The binder covers a mostly helical surface of a type II toxin-antitoxin system RelE/ParE family toxin, where leucines, a phenylalanine and a glycine lie among charged and polar side chains. The binder is a nanobody (VHH), numbered sequentially rather than by an antibody scheme.

Target sequence: MPRHKDVVFVGSALRDLRAFPEDARRAAGFQLDLLQQGEQPYDCRSVKTIGPGVFEIRIHEDSGAFRVFYVVRRPAVIYVLHAVRKTTRKTEARDIELARARYQEAGSRHD

Starting binder: QLQLQESGPGLVKPSETLSLTCTVSGGSVNDYGAIWGWIRQPPGKGLEWIGHIYHNRRTYYNPSLENRVTISVDTSKNQFSLKLSSVTAADTAVYYCARKDFLSDTVIHRGQGTLVTVSS

Predicted structure:
């Protein structure tokens, strides 16, 4: 029986992830692979302001700080909602709004 | 440029252990976030993922094989390896080592493959 979940990248999320510097891209891929295998990413936090069950993966590398927003949906699909390089300590309203719109696109009943 | 090369015996007797090594060049087995894997293709069948090992040595194995599989890393030689115990003819396949890149598609992250035949 396969153990891994399907991953769906919403909107430009895959393109944005691929644009990360190499070290951040590798770190993000590792965390997403853990998630696909049914494990928790090393450093993630709930982001209820986007929606129920939404988490952010927090990535810190020599190249900078990054965030990857995702939600897991039944029967076992991971929706990657948004990926962004952090330029400030505060979460930008723009990033929250974009992730929320994509959360709704992924078929979530919550906003 | 990352290159992966499989090595090991091409013939293994039933009930013995299949042992393969993958030599990594153009990268390090310890690169943060690196995922090192083994896949195989039995004759006339599709690709089957055997398992993988992360840079931090955590492993994930195909449930159908997990009782017989060990994947490990040798940092001093920049290699990772596969041991598959108690082999039978069903384990005859072309074996590939690979670096799994979750965000890339299939290009250039796999070795050329090595045929391992299980036979008396």
């Amino acid at each position: 029986m396969p153990r891994h979940k399907d991953v769906v990248f919403v909107g430009s999320a895959l393109r944005d992830l691929r644009a990360f510097p190499e070290d951040a891209r590798r770190a993000a891929g590792f965390q997403l692979d853990l998630l696909q295998q049914g494990e928790q990413p090393y450093d993630c936090r709930s982001v209820k302001t986007i929606g129920p069950g939404v988490f952010e993966i927090r990535i810190h590398e020599d190249s900078g700080a990054f965030r990857v927003f995702y939600v897991v949906r039944r029967p076992a699909v991971i929706y990657v909602l948004h990926a962004v390089r952090k330029t400030t300590r505060k979460t930008e309203a723009r990033d929250i709004e974009l992730a929320r719109a994509r959360y709704q696109e992924a078929g979530s009943r919550h906003d | 440029q990352l290159q992966l090369q499989e090595s090991g015996p091409g013939l293994v007797k039933p009930s013995e252990t299949l042992s393969l090594t993958c030599t990594v060049s153009g990268g390090s087995v310890n690169d943060y976030g690196a995922i090192w894997g083994w896949i195989r293709q039995p004759p006339g069948k599709g690709l089957e993922w055997i398992g993988h090992i992360y840079h931090n040595r955590r492993t994930y194995y195909n449930p159908s094989l997990e009782n017989r599989v060990t994947i490990s890393v040798d940092t001093s030689k920049n290699q990772f390896s596969l041991k598959l115990s108690s082999v039978t003819a069903a384990d005859t396949a072309v074996y590939y080592c690979a670096r799994k890149d979750f965000l890339s598609d299939t290009v250039i992250h796999r070795g050329q493959g090595t045929l391992v035949t299980v036979s008396s």

All structures and binding effects here are evaluated by computer, not measured.

At the start, the binder's CDR1 loop lies by target Arg26, Ala27 and Asp33, its CDR2 spans target residues from Phe30 to Tyr42, and its CDR3 reaches from target Asp33 toward Leu17 and Arg18. Each design makes substitutions in the parent sequence, meaning the best binder so far.

## Design 1

Which is predicted to bind more strongly, Y54H+F102W+L103F+S104E or the parent sequence?

Result: The parent, by far, so it stays. Its Tyr54 lies against target Phe30 and Leu34 and hydrogen-bonds to Asp33, while its Phe102 and Leu103 cover target Gly29. The variant cannot be placed reliably. Larger rings may crowd the helix, but no one substitution can be blamed.

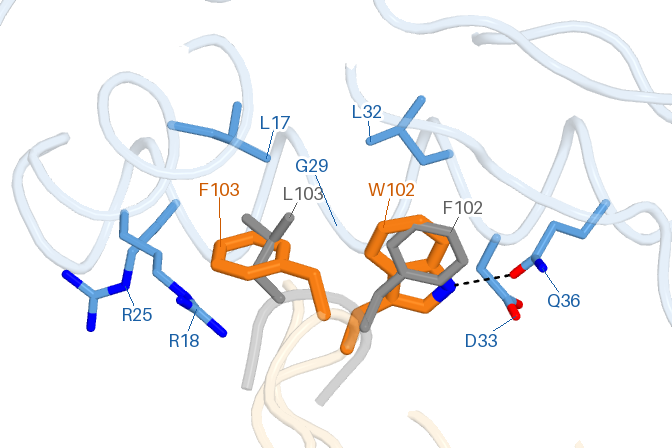
L103F and F102W near target Leu17, Gly29 and Leu32, with old side chains gray, new ones orange and target residues blue. Only one of the repeated predictions is pictured each time, with dashes for its possible hydrogen bonds; a bond that most other predictions lack is treated as absent in the text.

## Design 2

Does Y54N+F102I leave predicted binding unchanged?

Result: No, it falls sharply, and the parent is kept. Binder Tyr54 in CDR2 and Phe102 in CDR3 both rest on the helix around target Asp33. Their smaller replacements probably cover less of it, and no dependable binding arrangement emerges.

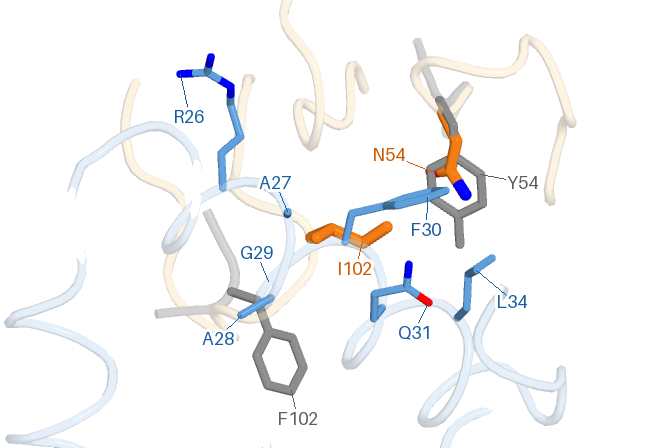
F102I and Y54N overlaid on the parent's pose, near target Gly29, Phe30 and Leu34.

## Design 3

What does Y32R+R58K do to predicted binding?

Result: It strengthens it, and this design becomes the parent sequence. In CDR1, Arg32 keeps the backbone hydrogen bond to target Arg26 and trades contact with Ala27 for a salt bridge to Glu61. In CDR2, Lys58 preserves the salt bridge to target Glu39 and also packs against it. The added charge pair may explain the gain, though neither substitution is tested alone.

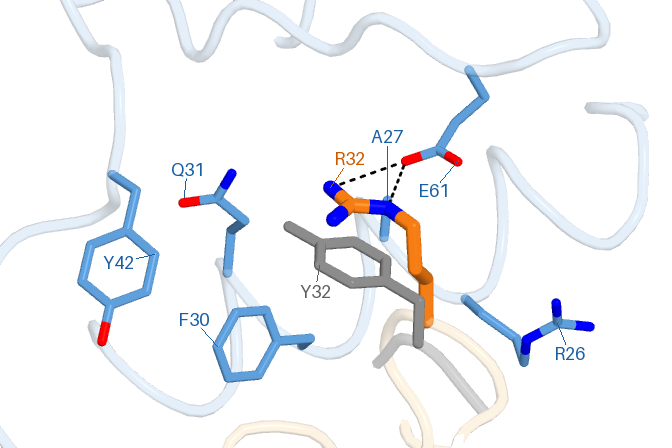
Y32R with target Arg26, Ala27 and Glu61.

## Design 4

Is K100R+D105P expected to weaken or strengthen the binder's grip?

Result: To weaken it greatly, so the parent stands. In its CDR3, Lys100 forms a salt bridge with target Asp33, while Asp105 only grazes target Arg18. The variant's position is uncertain. Arginine keeps the charge, so its broader tip may fit poorly, although proline could also affect the loop.

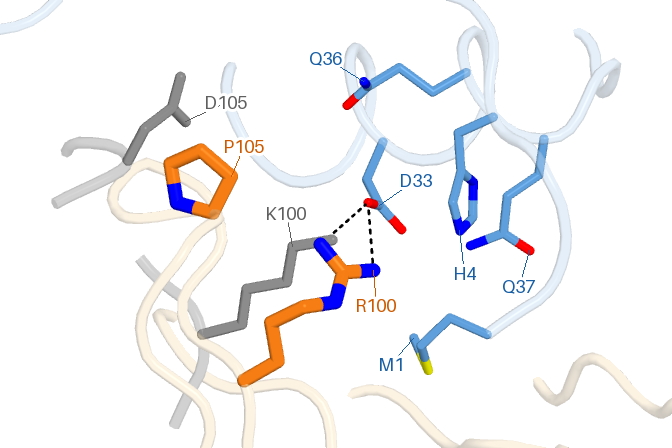
K100R and D105P with target Asp33, Gln36 and Gln37.

## Design 5

How does Y54M+K100N rank against the parent in predicted binding?

Result: Far lower, and it is dropped. Binder Tyr54 and Lys100 both bond to target Asp33. Methionine has no hydroxyl and asparagine no charge, so that carboxylate probably loses partners. No convincing complex is predicted.

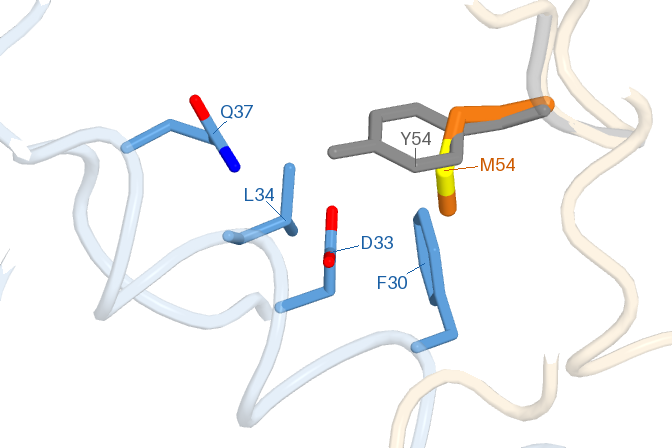
Y54M overlaid on the parent's pose, near target Phe30, Asp33 and Leu34.

## Design 6

Is modelled binding the same after Y54H+L103W?

Result: No, it drops steeply, and the parent remains. Binder Leu103 nestles among target Phe9, Leu17, Arg25, Ala28, Gly29 and Leu32, a largely nonpolar patch where tryptophan may be too bulky. Histidine may also fall short of binder Tyr54's reach to target Asp33. The new contacts are unresolved.

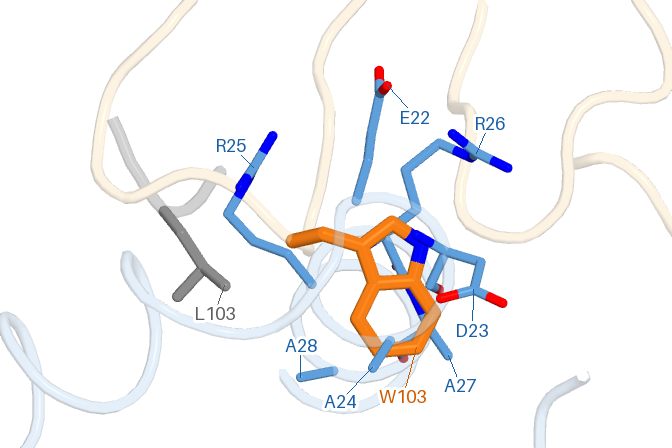
L103W overlaid on the parent's pose, near target Arg25, Arg26 and Ala28.

## Design 7

What effect does R32E+Y54R+K58R+L103I have on computed binding?

Result: It weakens it severely, and nothing is carried forward. Binder position 32 now has the same charge as its former partner, target Glu61, and position 54 swaps the ring on target Phe30 and Leu34 for a charged chain. Either could hurt, but there is no trustworthy structure to check.

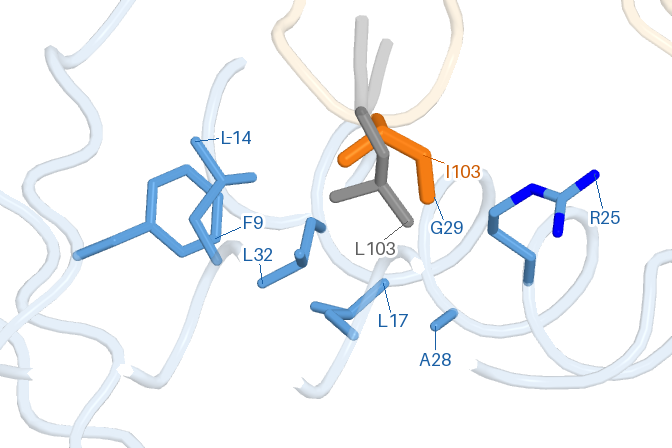
L103I with target Phe9, Leu17 and Leu32.

## Design 8

Would G33E+F102N loosen or tighten the predicted grip?

Result: Loosen it greatly, so the parent is retained. Its Gly33 in CDR1 just brushes target Arg26 and Phe30, and its Phe102 rests on target Gly29 and Leu32. The variant finds no clear placement. Glutamate may lack room, and asparagine is probably a poor match for that nonpolar surface.

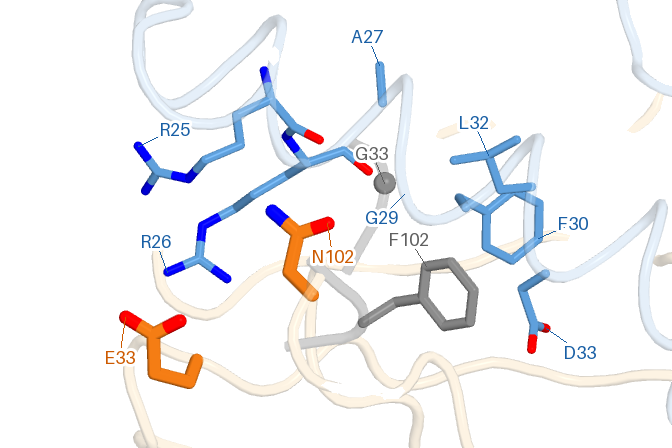
F102N and G33E with target Arg26, Gly29, Phe30 and Leu32.

## Design 9

Between H52G+L103I and the parent, which is the stronger predicted binder?

Result: The parent, by a wide margin, and it stays. Glycine removes the CDR2 side chain that hydrogen-bonds to target Asp33. Isoleucine branches nearer the backbone than leucine and may sit less well by target Leu17. Without a reliable complex, these effects remain conjecture.

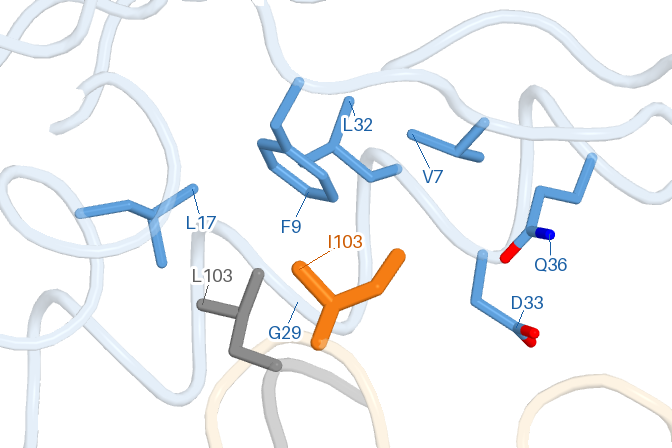
L103I with target Phe9, Leu17 and Gly29.

## Design 10

Does predicted binding hold steady with D31Q+R32Y+H55R+Y60H?

Result: No, it declines sharply, and the design is set aside. Tyrosine cannot keep binder Arg32's salt bridge to target Glu61, but the starting binder also lacks it. Replacing the binder's Asp31 near target Arg26, His55 on target Phe30 or Tyr60 on target Gln37 may therefore contribute. The variant's own contacts are unclear.

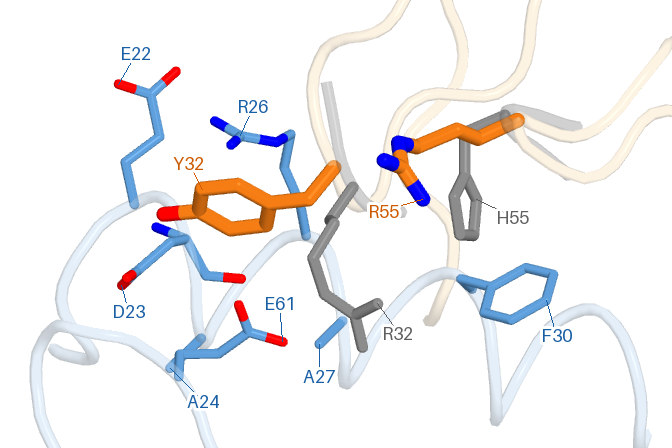
R32Y and H55R overlaid on the parent's pose, near target Arg26, Phe30 and Glu61.

## Design 11

What happens to modelled binding with Y54N+Y60M+L103I+D105Q?

Result: It becomes much weaker, leaving the parent in place. CDR2 gives up the rings that lie on target Phe30, Leu34 and Gln37, while CDR3 changes shape beside target Leu17. Poorer packing across both loops could explain why no settled arrangement appears.

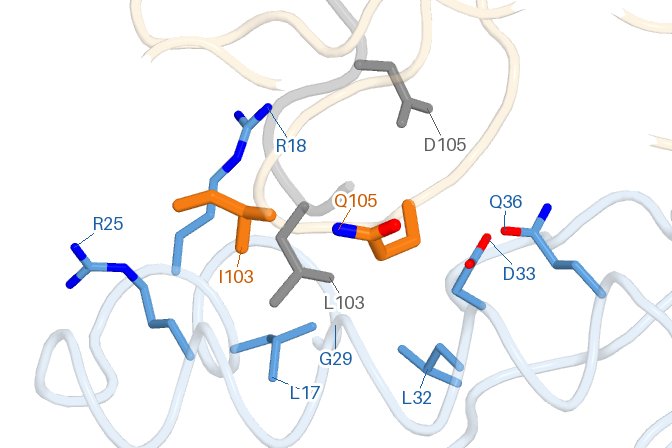
L103I and D105Q with target Leu17, Arg18 and Arg25.

## Design 12

Does A34Q+N56G+Y60N+S104Y weaken or strengthen the computed hold on the target?

Result: It weakens it greatly, and the parent continues. Its Asn56 hydrogen-bonds to target Tyr42 and its Tyr60 leans on target Gln37, while its Ala34 and Ser104 only skim the target. Losing that bond or enlarging the small residues may matter, but the variant's placement is too uncertain to tell.

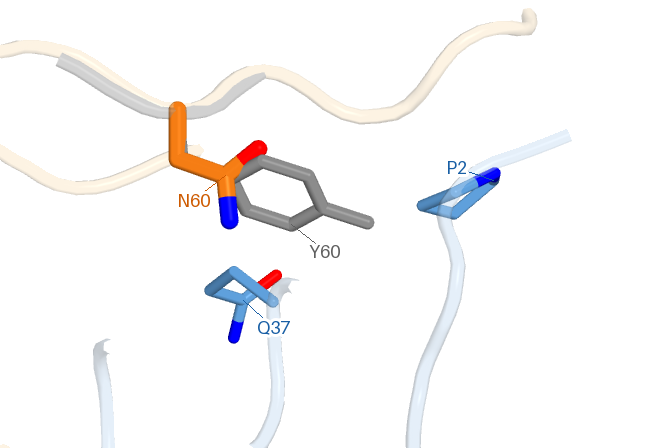
Y60N overlaid on the parent's pose, near target Pro2 and Gln37.

## Design 13

Rank G33I+K100H+L103Q+S104T against the parent: which is expected to bind better?

Result: The parent, which is far ahead and is kept. Histidine, mostly uncharged, is unlikely to sustain binder Lys100's salt bridge to target Asp33, and glutamine brings a polar amide to the patch around target Leu17. Both are plausible costs, though the variant yields no dependable contacts.

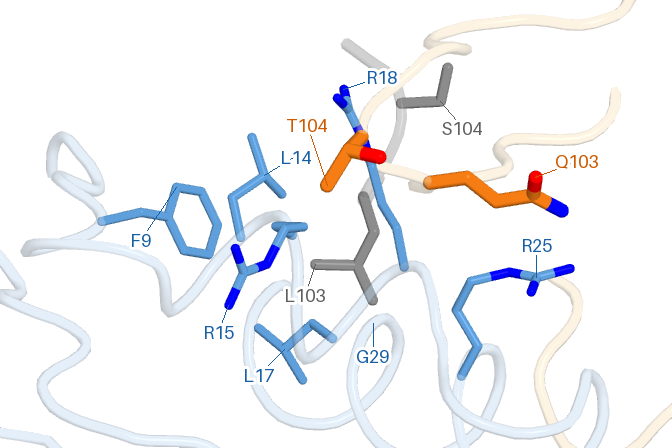
L103Q and S104T overlaid on the parent's pose, near target Phe9, Leu17 and Arg18.

## Design 14

Does Y54I+N56L+K58R+L103D leave computed binding as it is?

Result: No, it plunges, and the design is discarded. The side chains that hydrogen-bond from CDR2 to target Asp33 and Tyr42 are gone, and no credible complex results. Aspartate at binder position 103 would probably also be costly to bury beside target Leu17 and Leu32.

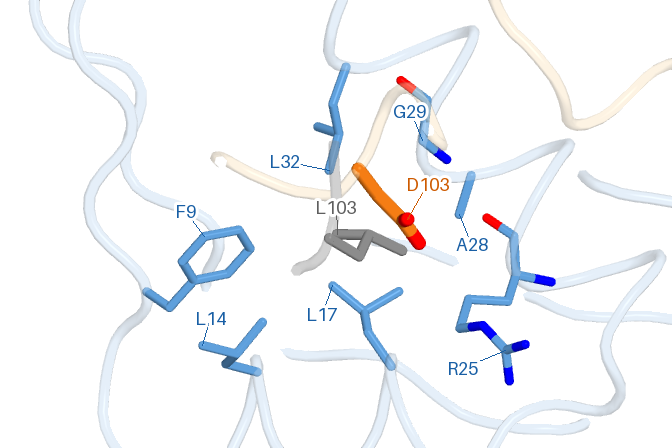
L103D overlaid on the parent's pose, near target Phe9, Leu17 and Leu32.

## Design 15

What does R32I+Y54R+H55Y+K58R do to expected binding?

Result: It weakens it drastically, so the parent is unchanged. Isoleucine cannot pair with target Glu61 as binder Arg32 does. Arginine at binder position 54 could in principle pair with target Asp33, but may not replace the ring's packing on target Phe30 and Leu34. Where this variant sits is unresolved.

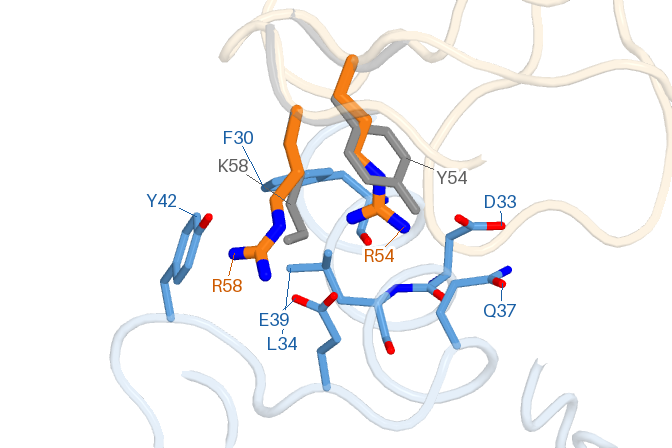
Y54R and K58R overlaid on the parent's pose, near target Phe30, Asp33 and Glu39.

## Design 16

Is I35N+H55F+Y60N+D105P predicted to loosen or tighten the grip?

Result: To tighten it, and this design becomes the parent sequence. Binder Asn35 hydrogen-bonds to target Asp33, where isoleucine only packs. Binder Phe55 stays on target Phe30, and binder Asn60 exchanges contact with target Gln37 for a hydrogen bond to Glu39. Binder Pro105 makes no lasting contact.

Elsewhere, the binder gains a salt bridge from Asp31 to target Arg26 and a hydrogen bond from Lys100 to target Gln36. Its His52 trades the bond to target Asp33 for packing on Gln37, its Arg32 loses the backbone bond to target Arg26, and its Phe102 leaves target Leu32.

Better pairing with the target's acidic residues may underlie the gain, but no substitution is isolated. Since D105P and Y60N are tolerated here, the losses in designs 4 and 12 probably depend on their accompanying substitutions.

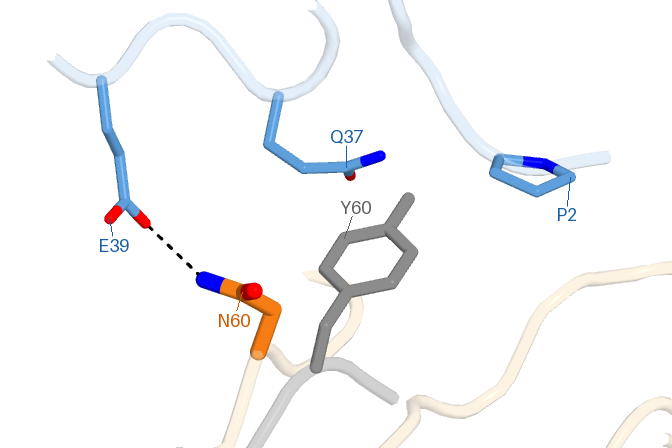
Y60N with target Pro2, Gln37 and Glu39.

## Design 17

Which has the stronger modelled binding, G33P+Y54F+F55Y+P105G or the parent?

Result: The parent, by a long way, and it is retained. Phenylalanine keeps binder Tyr54's ring but lacks the hydroxyl for bonding to target Asp33. Proline may also distort CDR1 and glycine loosen CDR3, so the lack of a well-defined complex cannot be pinned on the hydroxyl.

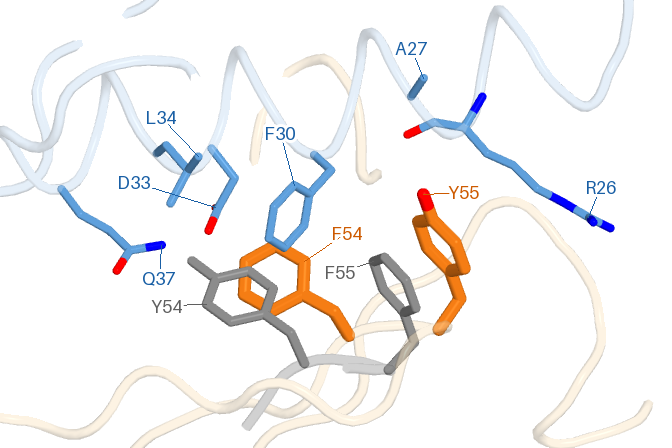
Y54F and F55Y with target Phe30, Asp33 and Leu34.

## What the target wants

The best binder overall is design 16, which carries Y32R+I35N+H55F+R58K+Y60N+D105P relative to the start. It is predicted to bind far better than the starting binder, with moderate confidence in its modelled interface.

Final binder: QLQLQESGPGLVKPSETLSLTCTVSGGSVNDRGANWGWIRQPPGKGLEWIGHIYFNRKTNYNPSLENRVTISVDTSKNQFSLKLSSVTAADTAVYYCARKDFLSPTVIHRGQGTLVTVSS

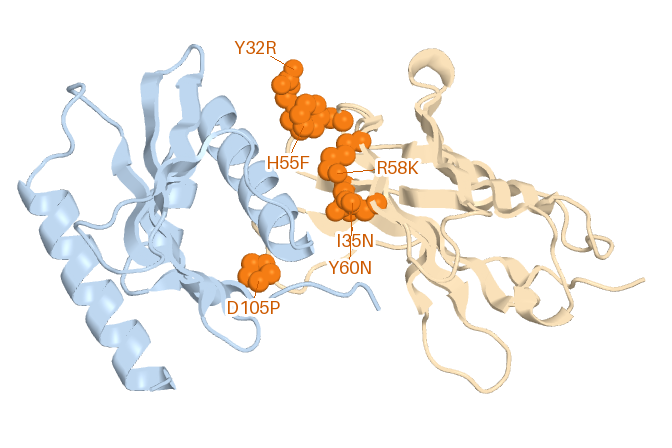
The whole final complex, with the target pale blue, the binder pale orange and side chains that differ from the start as orange spheres.

The predictions favor a binder that covers the nonpolar face of the target helix while supplying polar partners to target Asp33. Binder Tyr54 does both, packing on target Phe30 and Leu34 and joining binder Asn35 and the positively charged Lys100 around that aspartate. They also favor aromatic rings at binder positions 55 and 102, against target Phe30 and Gly29, and leucine at 103, which fits by target Leu17 and Arg25 and makes a backbone hydrogen bond to Arg18.

Around this center, the favored binder offers complementary charges and hydrogen bonds: its Asp31 meets target Arg26, its Lys58 and Asn60 meet target Glu39, and its Asn56 meets target Tyr42. Its Arg32 ends up packed on target Arg26, so the earlier salt bridge to Glu61 does not appear essential.

The predictions argue against replacing binder Tyr54, Lys100, Phe102 or Leu103, even with similar residues, and against adding a side chain at binder Gly33. Every design that does so fares far worse, although each carries several substitutions, so the cost at any one position remains an inference.